Substitutions in a nanobody against a streptococcal DUF1398 protein

The target is a DUF1398 domain-containing protein from Streptococcus gallinaceus: MFTLEAIQAAHAQFTGPDFLKLIQEFKKMGMKTNTVDIESELVSYAIADEVLQTEGLKVRGSVANVANQTAAQVDLARHQEGQTDFQTFCDDMAAAGIYKWVIDLEKMTCTYYDKANQPVIAEVIPGGE

The starting nanobody, numbered sequentially along its chain: QVQLVESGGGLVQPGGSLRLSCAASGSDFIFNILGWYRQAPGKQRELVAHIGPYGRTKYADSVKGRFTISRDNAKNTVYLQMNSLKPEDTAVYYCNERAGGWPIYYPDDDGGYSSWGQGTQVTVSS

Here is the predicted structure of the unmutated complex.
């Protein structure tokens, strides 16, 4: 059932090492995308014609107006390697000029956008099946 | 209950080789970052090498070219091949498994998941 309570329960049940199980639970709800927007401070969970939004994380600075792809790539790798928590990751993305990223649950991709809505980084999420 | 069991440590002469193994159970091994850390007496624990779910590796500068980390997902095992060993490599070596950083907001996330083995002694001495 697609509700904020069900989304929060999935997050509580499927923590870091269970990321792909979390993604499968979201797919079971019919979720198409998950978006983190650090400029608006909102997280969006979208199915076909419905979007649920929750409060997201407030970054400590502002989102830079011009993307720095090299910095974004370095900071993304650091986060993927477990070297930064989510707050630091979001602060790093903002400083690199990334304001949102969209996980496409059908394609199993994540795309990171600058403030002009141009994709700066696009990646495939590993281990899906 | 996640458990990590290291093996393969021992006493070896300078220039020798050892292969450490770490068998994991109780986790979704394929999706995690596996690592080797070491701690010499009186020093802080330091990263030696890690390998992520994408296969990306990272090495401490002091071991580059001499050590190789690898993973066998079918056996839930991570390895550290240590060649050209030096006395300064003497330490207890610890296996670590931790969650990678994913681009999903976790409202109740209180930090990274991490699990450690009990350690295996490596001694490099004449």
């Amino acid at each position: 059932m697609f509700t904020l309570e069900a989304i929060q329960a999935a997050h509580a049940q499927f923590t870091g090492p269970d990321f792909l199980k979390l993604i499968q639970e979201f797919k079971k709800m019919g979720m198409k995308t998950n978006t983190v927007d650090i400029e608006s401070e909102l997280v969006s969970y979208a199915i076909a014609d419905e979007v649920l939004q929750t409060e997201g994380l407030k970054v400590r600075g502002s989102v830079a107006n011009v993307a720095n792809q090299t910095a974004a790539q370095v900071d993304l790798a650091r986060h993927q390697e477990g070297q930064t928590d989510f707050q630091t990751f979001c602060d790093d993305m903002a400083a690199a000029g990334i304001y949102k990223w969209v996980i496409d649950l059908e394609k199993m991709t994540c795309t990171y956008y600058d403030k002009a809505n141009q994709p700066v980084i696009a990646e495939v999420i590993p281990g899906g099946e | 209950q996640v458990q990590l069991v290291e093996s393969g440590g021992g006493l070896v002469q300078p220039g020798g080789s050892l292969r450490l193994s770490c068998a994991a159970s109780g986790s979704d091994f394929i999706f995690n970052i596996l690592g080797w850390y070491r701690q010499a007496p009186g020093k802080q624990r330091e990263l030696v090498a890690h390998i992520g779910p994408y296969g990306r590796t990272k090495y401490a500068d002091s071991v580059k070219g001499r050590f190789t980390i690898s993973r066998d997902n079918a056996k839930n095992t991570v390895y550290l091949q240590m060649n050209s060993l030096k006395p300064e490599d003497t330490a207890v070596y610890y296996c670590n498994e931790r969650a990678g950083g994913w681009p999903i907001y976790y409202p109740d996330d209180d930090g990274g998941y991490s699990s450690w083995g009990q350690g295996t002694q490596v001694t490099v001495s004449s």

Nothing here is measured; every structure and outcome is a computed prediction.

Is the R98K variant predicted to lose affinity for the target? Result: No, it is about level with the parent, the best design so far, which stays. In the binder's CDR3, R98 hydrogen-bonds to the backbone of target E81. Lysine keeps the charge but makes no stable contact, suggesting that this bond is dispensable.

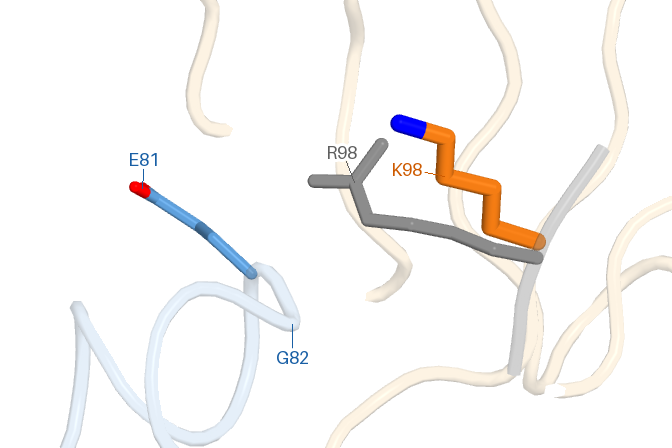
R98K near target E81 and G82, with the old side chain gray, the new one orange and target residues blue. Dashes in these pictures mark polar contacts in a single prediction; the description keeps to bonds found in a majority of the models.

Is Y54F, in CDR2, a gain-of-affinity substitution? Result: No, predicted affinity is about the same, and the parent stays. Tyrosine rests against target P126, while phenylalanine also reaches Q80 and E123. Binder G101 loses its backbone hydrogen bonds to target H79 and Q80, which may offset the extra packing.

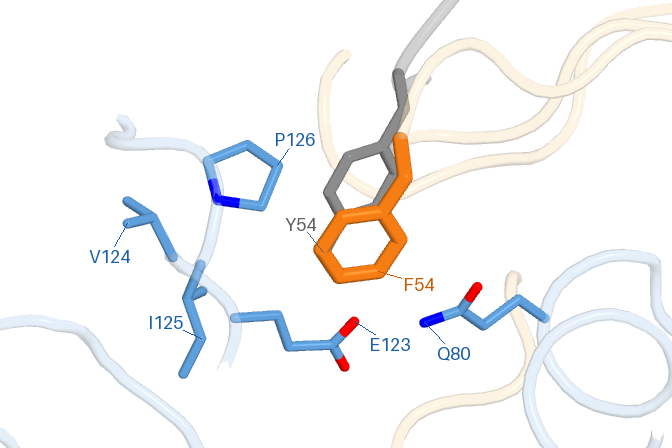
Y54F beside target Q80, E123 and P126.

Compared with the parent, does P103W bind better in the model? Result: No, predicted binding declines. In CDR3, P103 fits against target strand residues I103 and C110, and its backbone hydrogen-bonds to target W101. The candidate cannot be placed reliably; tryptophan is probably too bulky, or the loop needs proline's rigidity.

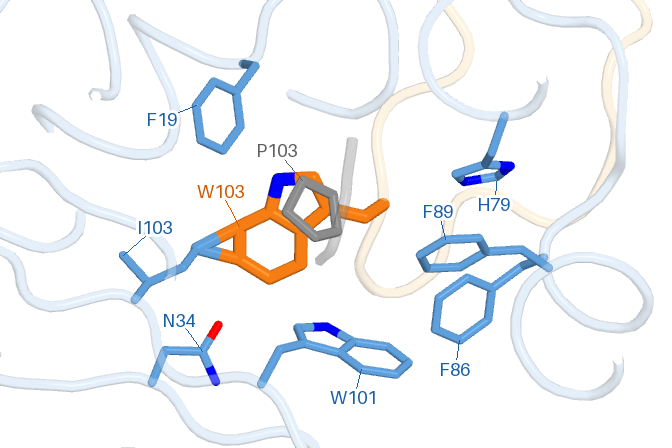
P103W among target F19, W101 and I103.

Is R98P predicted to improve on the parent? Result: No, it is a step backward, with no dependable binding mode. Lysine gives up the bond to target E81 harmlessly, so the likelier problem is that proline constrains the backbone at the base of CDR3.

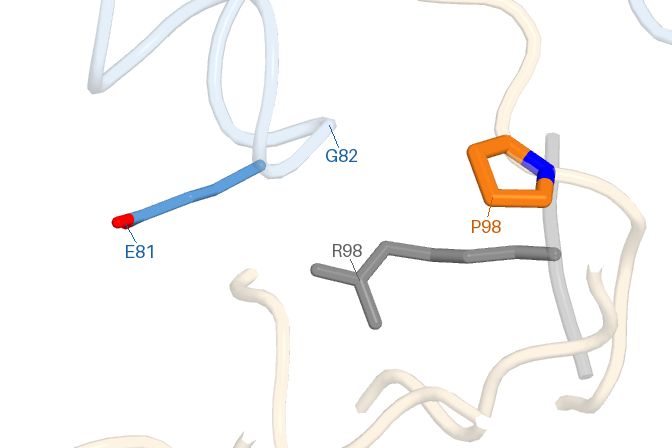
R98P near target E81 and G82.

What does W102P+P103I+I104A do to predicted affinity? Result: It reduces it, and the model finds no convincing complex. In the parent's CDR3, W102 lies against target F19 and P126, P103 against I103 and C110, and I104 against F19, L22, F26 and I103. Shrinking two of these side chains and shifting the proline plausibly spoils a hydrophobic fit, though no single substitution can be blamed.

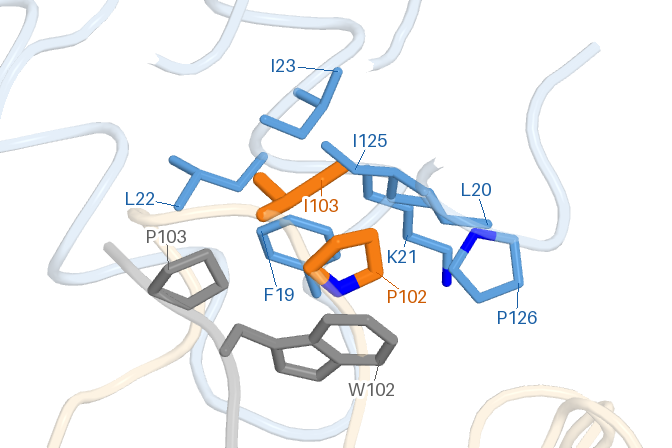
W102P and P103I, laid onto the parent's pose, near target F19, L22 and P126.

If Y54M+G101T+Y106M were made, would modelled binding suffer? Result: Yes, and the candidate's position becomes uncertain. The parent's Y54 and Y106 touch target P126 and T15, while its G101 makes backbone hydrogen bonds to H79 and Q80. Branched threonine may not fit where glycine approaches that helix, but losing either ring could also matter.

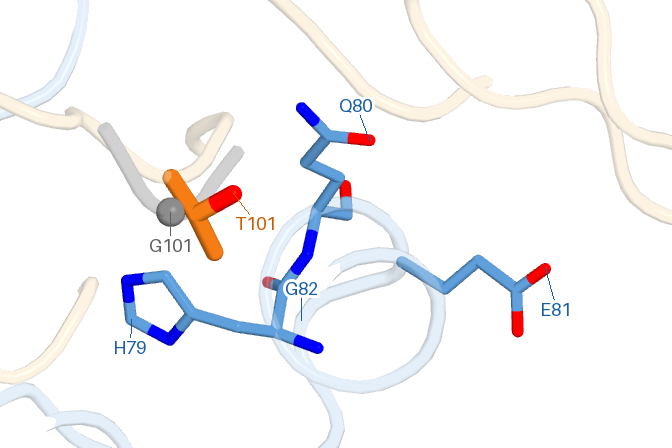
G101T beside target H79, Q80 and E81.

Does the Y105F variant lose affinity in the prediction? Result: No, affinity is preserved, and the parent stays. Both CDR3 rings pack against target V43, G56, L57 and F86. This largely nonpolar patch appears to have little use for the hydroxyl.

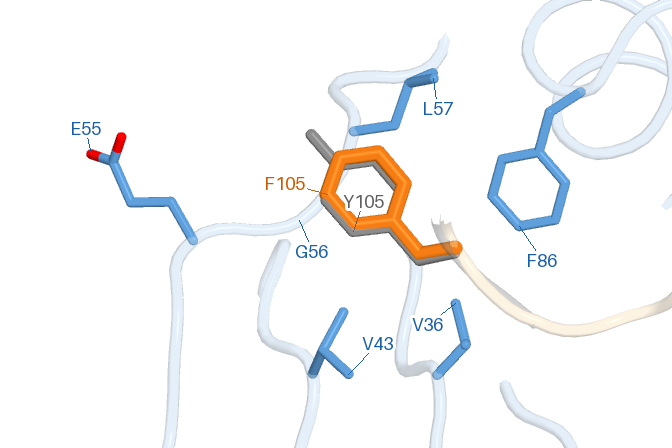
Y105F among target V43, G56, L57 and F86.

Is D28V+I33F+Y113I a gain-of-affinity combination? Result: No, it lowers predicted affinity and leaves no trustworthy pose. In the parent's CDR1, D28 forms a salt bridge with target K21, though close to the like-charged D18, and I33 touches target E81. Y113, in CDR3, rests on target P17. Valine removes both the attraction and the repulsion, and its effect cannot be separated from the other two.

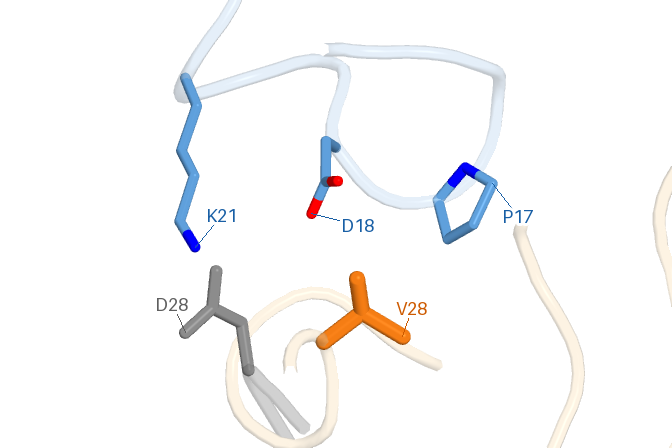
D28V near target P17, D18 and K21.

Against the parent, does D28L+I33E+Y105L show improved binding? Result: No, computed binding declines, and the placement is unreliable. The salt bridge to target K21 is again impossible, a negative charge replaces the isoleucine beside target E81, and leucine replaces the ring against target F86. Any of these could contribute.

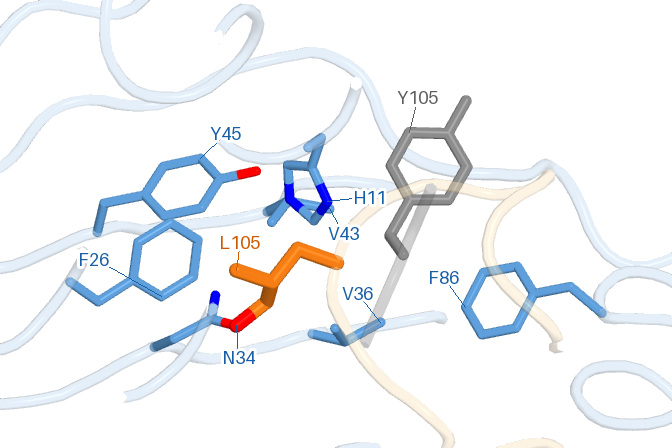
Y105L near target V36, V43 and F86.

Would F31V, in CDR1, be an improvement on the parent? Result: Yes, a large predicted improvement, and it becomes the parent. Phenylalanine touches target L20, whereas valine meets both F19 and L20. Binder D28 and N32 gain hydrogen bonds to the backbones of target K21 and P17, and binder I30 reaches target P126. The smaller hydrophobic side chain seems to let the loop settle against this helix.

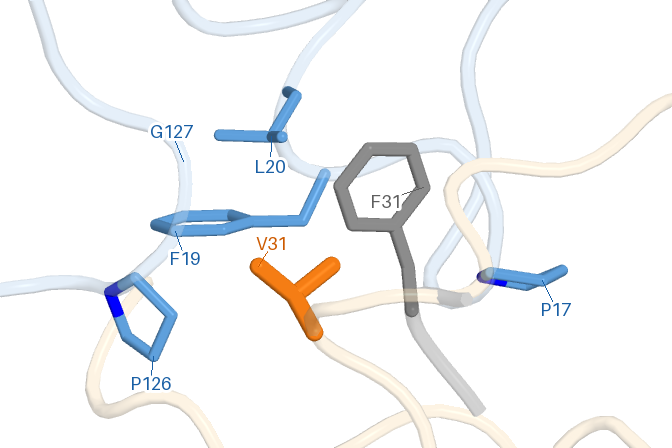
F31V beside target P17, F19 and L20.

How does N32Y+W102P+I104A affect predicted affinity? Result: It reduces it sharply, and no credible complex emerges. The side chain of N32 that bonds to the backbone of target P17 is replaced, as are the large CDR3 side chains around target F19. W102P and I104A also appear in the earlier CDR3 triple, which casts suspicion on them without clearing N32Y.

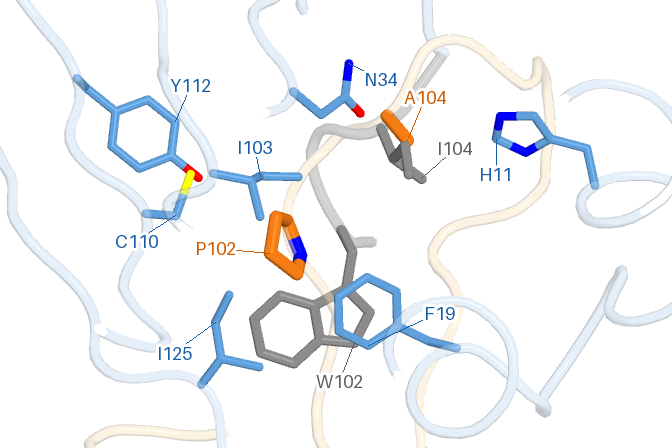
W102P and I104A near target F19, N34 and I125.

With A99Q, would modelled binding suffer? Result: No, it improves, and this candidate becomes the parent. In CDR3, alanine touches target G16 and P17, and glutamine only G16. Binder S27, I104 and Y113 gain contacts with target P17, I103 and G16 respectively, while contacts with target N34, T15 and H11 are lost. These exchanges do not clearly explain the gain.

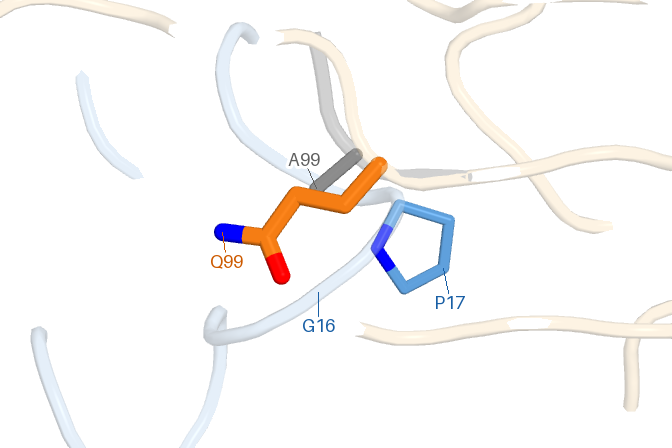
A99Q beside target G16 and P17.

Is R98A+G100D+Y113T expected to lose affinity? Result: Yes, heavily, and the model cannot settle on a pose. In the parent's CDR3, R98 only grazes target E81 and G82, G100 grazes Q80, and Y113 covers G16 and P17. Losing that ring, losing glycine's flexibility or adding negative charge near target E81 might each be costly.

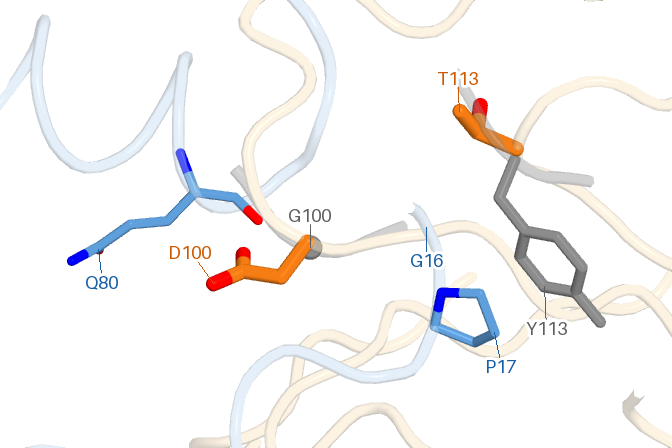
G100D and Y113T, laid onto the parent's pose, near target G16, P17 and Q80.

Does N32F+Y106L+D108N bring a gain in affinity? Result: Yes, predicted affinity improves, and all three are carried forward. In CDR1, F32 keeps the packing on target P17 but gives up asparagine's hydrogen bond. In CDR3, L106 only brushes target H11 and L22, where tyrosine packs. N108 hydrogen-bonds to the backbone of target H11, whereas aspartate merely skims Q8; an amide can donate a bond that a carboxylate cannot. Binder G101 and W102 also gain backbone bonds to target H79. This candidate alone cannot apportion the credit.

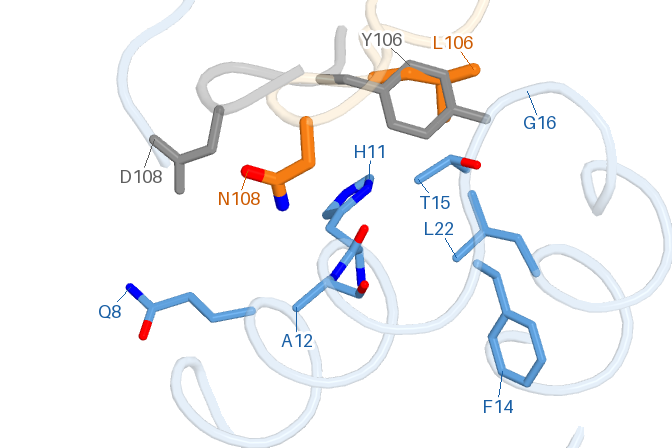
Y106L and D108N near target Q8, H11 and L22.

Does W102A bind better than the parent in the model? Result: No, predicted binding declines steeply. Alanine keeps the contact with target F19 and the backbone bond to H79, but no longer reaches P126. Binder P103 also loses target I103, and binder I104 loses F26 and N34. The large indole probably both fills space and positions its neighbors.

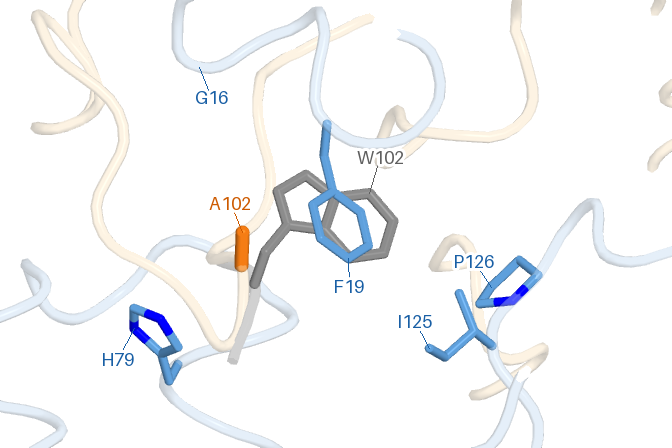
W102A among target F19, H79 and P126.

Is L106Y predicted to be an improvement on the parent? Result: No, it is a step backward, and leucine stays. The restored tyrosine packs more fully, against target T15, G16 and L22, but binder N108 loses its bond to target H11, and binder I104 trades target F26 and N34 for L22 and I103. Leucine may suit this loop by leaving its neighbors room.

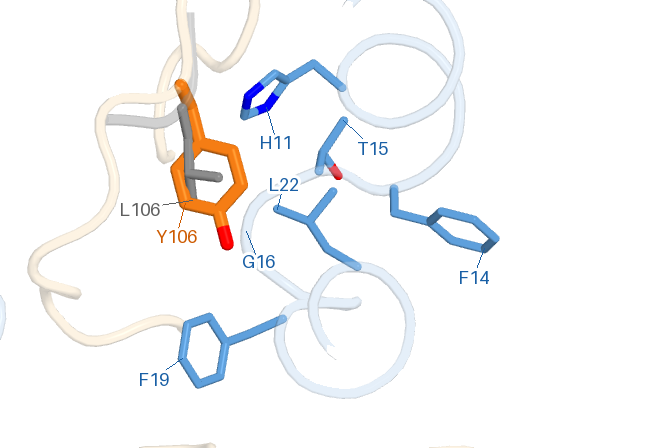
L106Y near target T15, G16 and L22.

The best design carries F31V+N32F+A99Q+Y106L+D108N and is predicted to bind far better than the start, with a confidently modelled interface: QVQLVESGGGLVQPGGSLRLSCAASGSDFIVFILGWYRQAPGKQRELVAHIGPYGRTKYADSVKGRFTISRDNAKNTVYLQMNSLKPEDTAVYYCNERQGGWPIYLPNDDGGYSSWGQGTQVTVSS

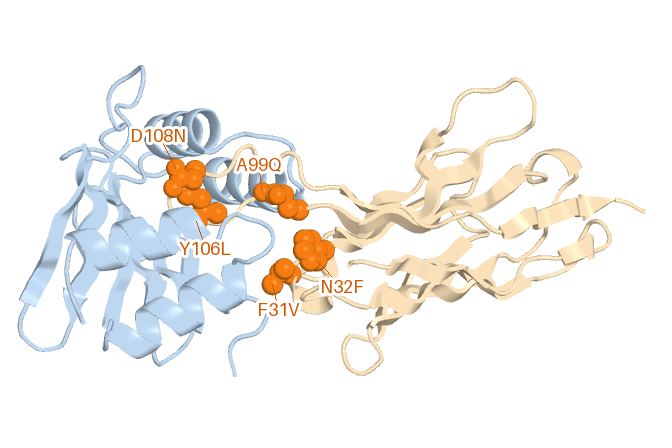
The final complex, target pale blue and binder pale orange, with side chains that differ from the start as orange spheres.

Against this target, the predictions favor a hydrophobic CDR3 stretch: bulky W102 between target F19 and P126, compact P103 against target I103 and C110, I104 against target F19 and F26, and either tyrosine or phenylalanine at 105 by target F86. Around it they favor valine over phenylalanine at binder position 31, glutamine over alanine at 99 and, in the final background, leucine over tyrosine at 106. F32 on target P17 and N108 by target H11 are supported only as part of a combination, while binder D28, G101 and Y113 keep contacts that are never tested singly.

Conservative swaps at binder positions 54 and 98 change little. The predictions argue against shrinking W102, putting tryptophan at 103 or placing proline at 98, and they show that more packing by one side chain need not make a better design.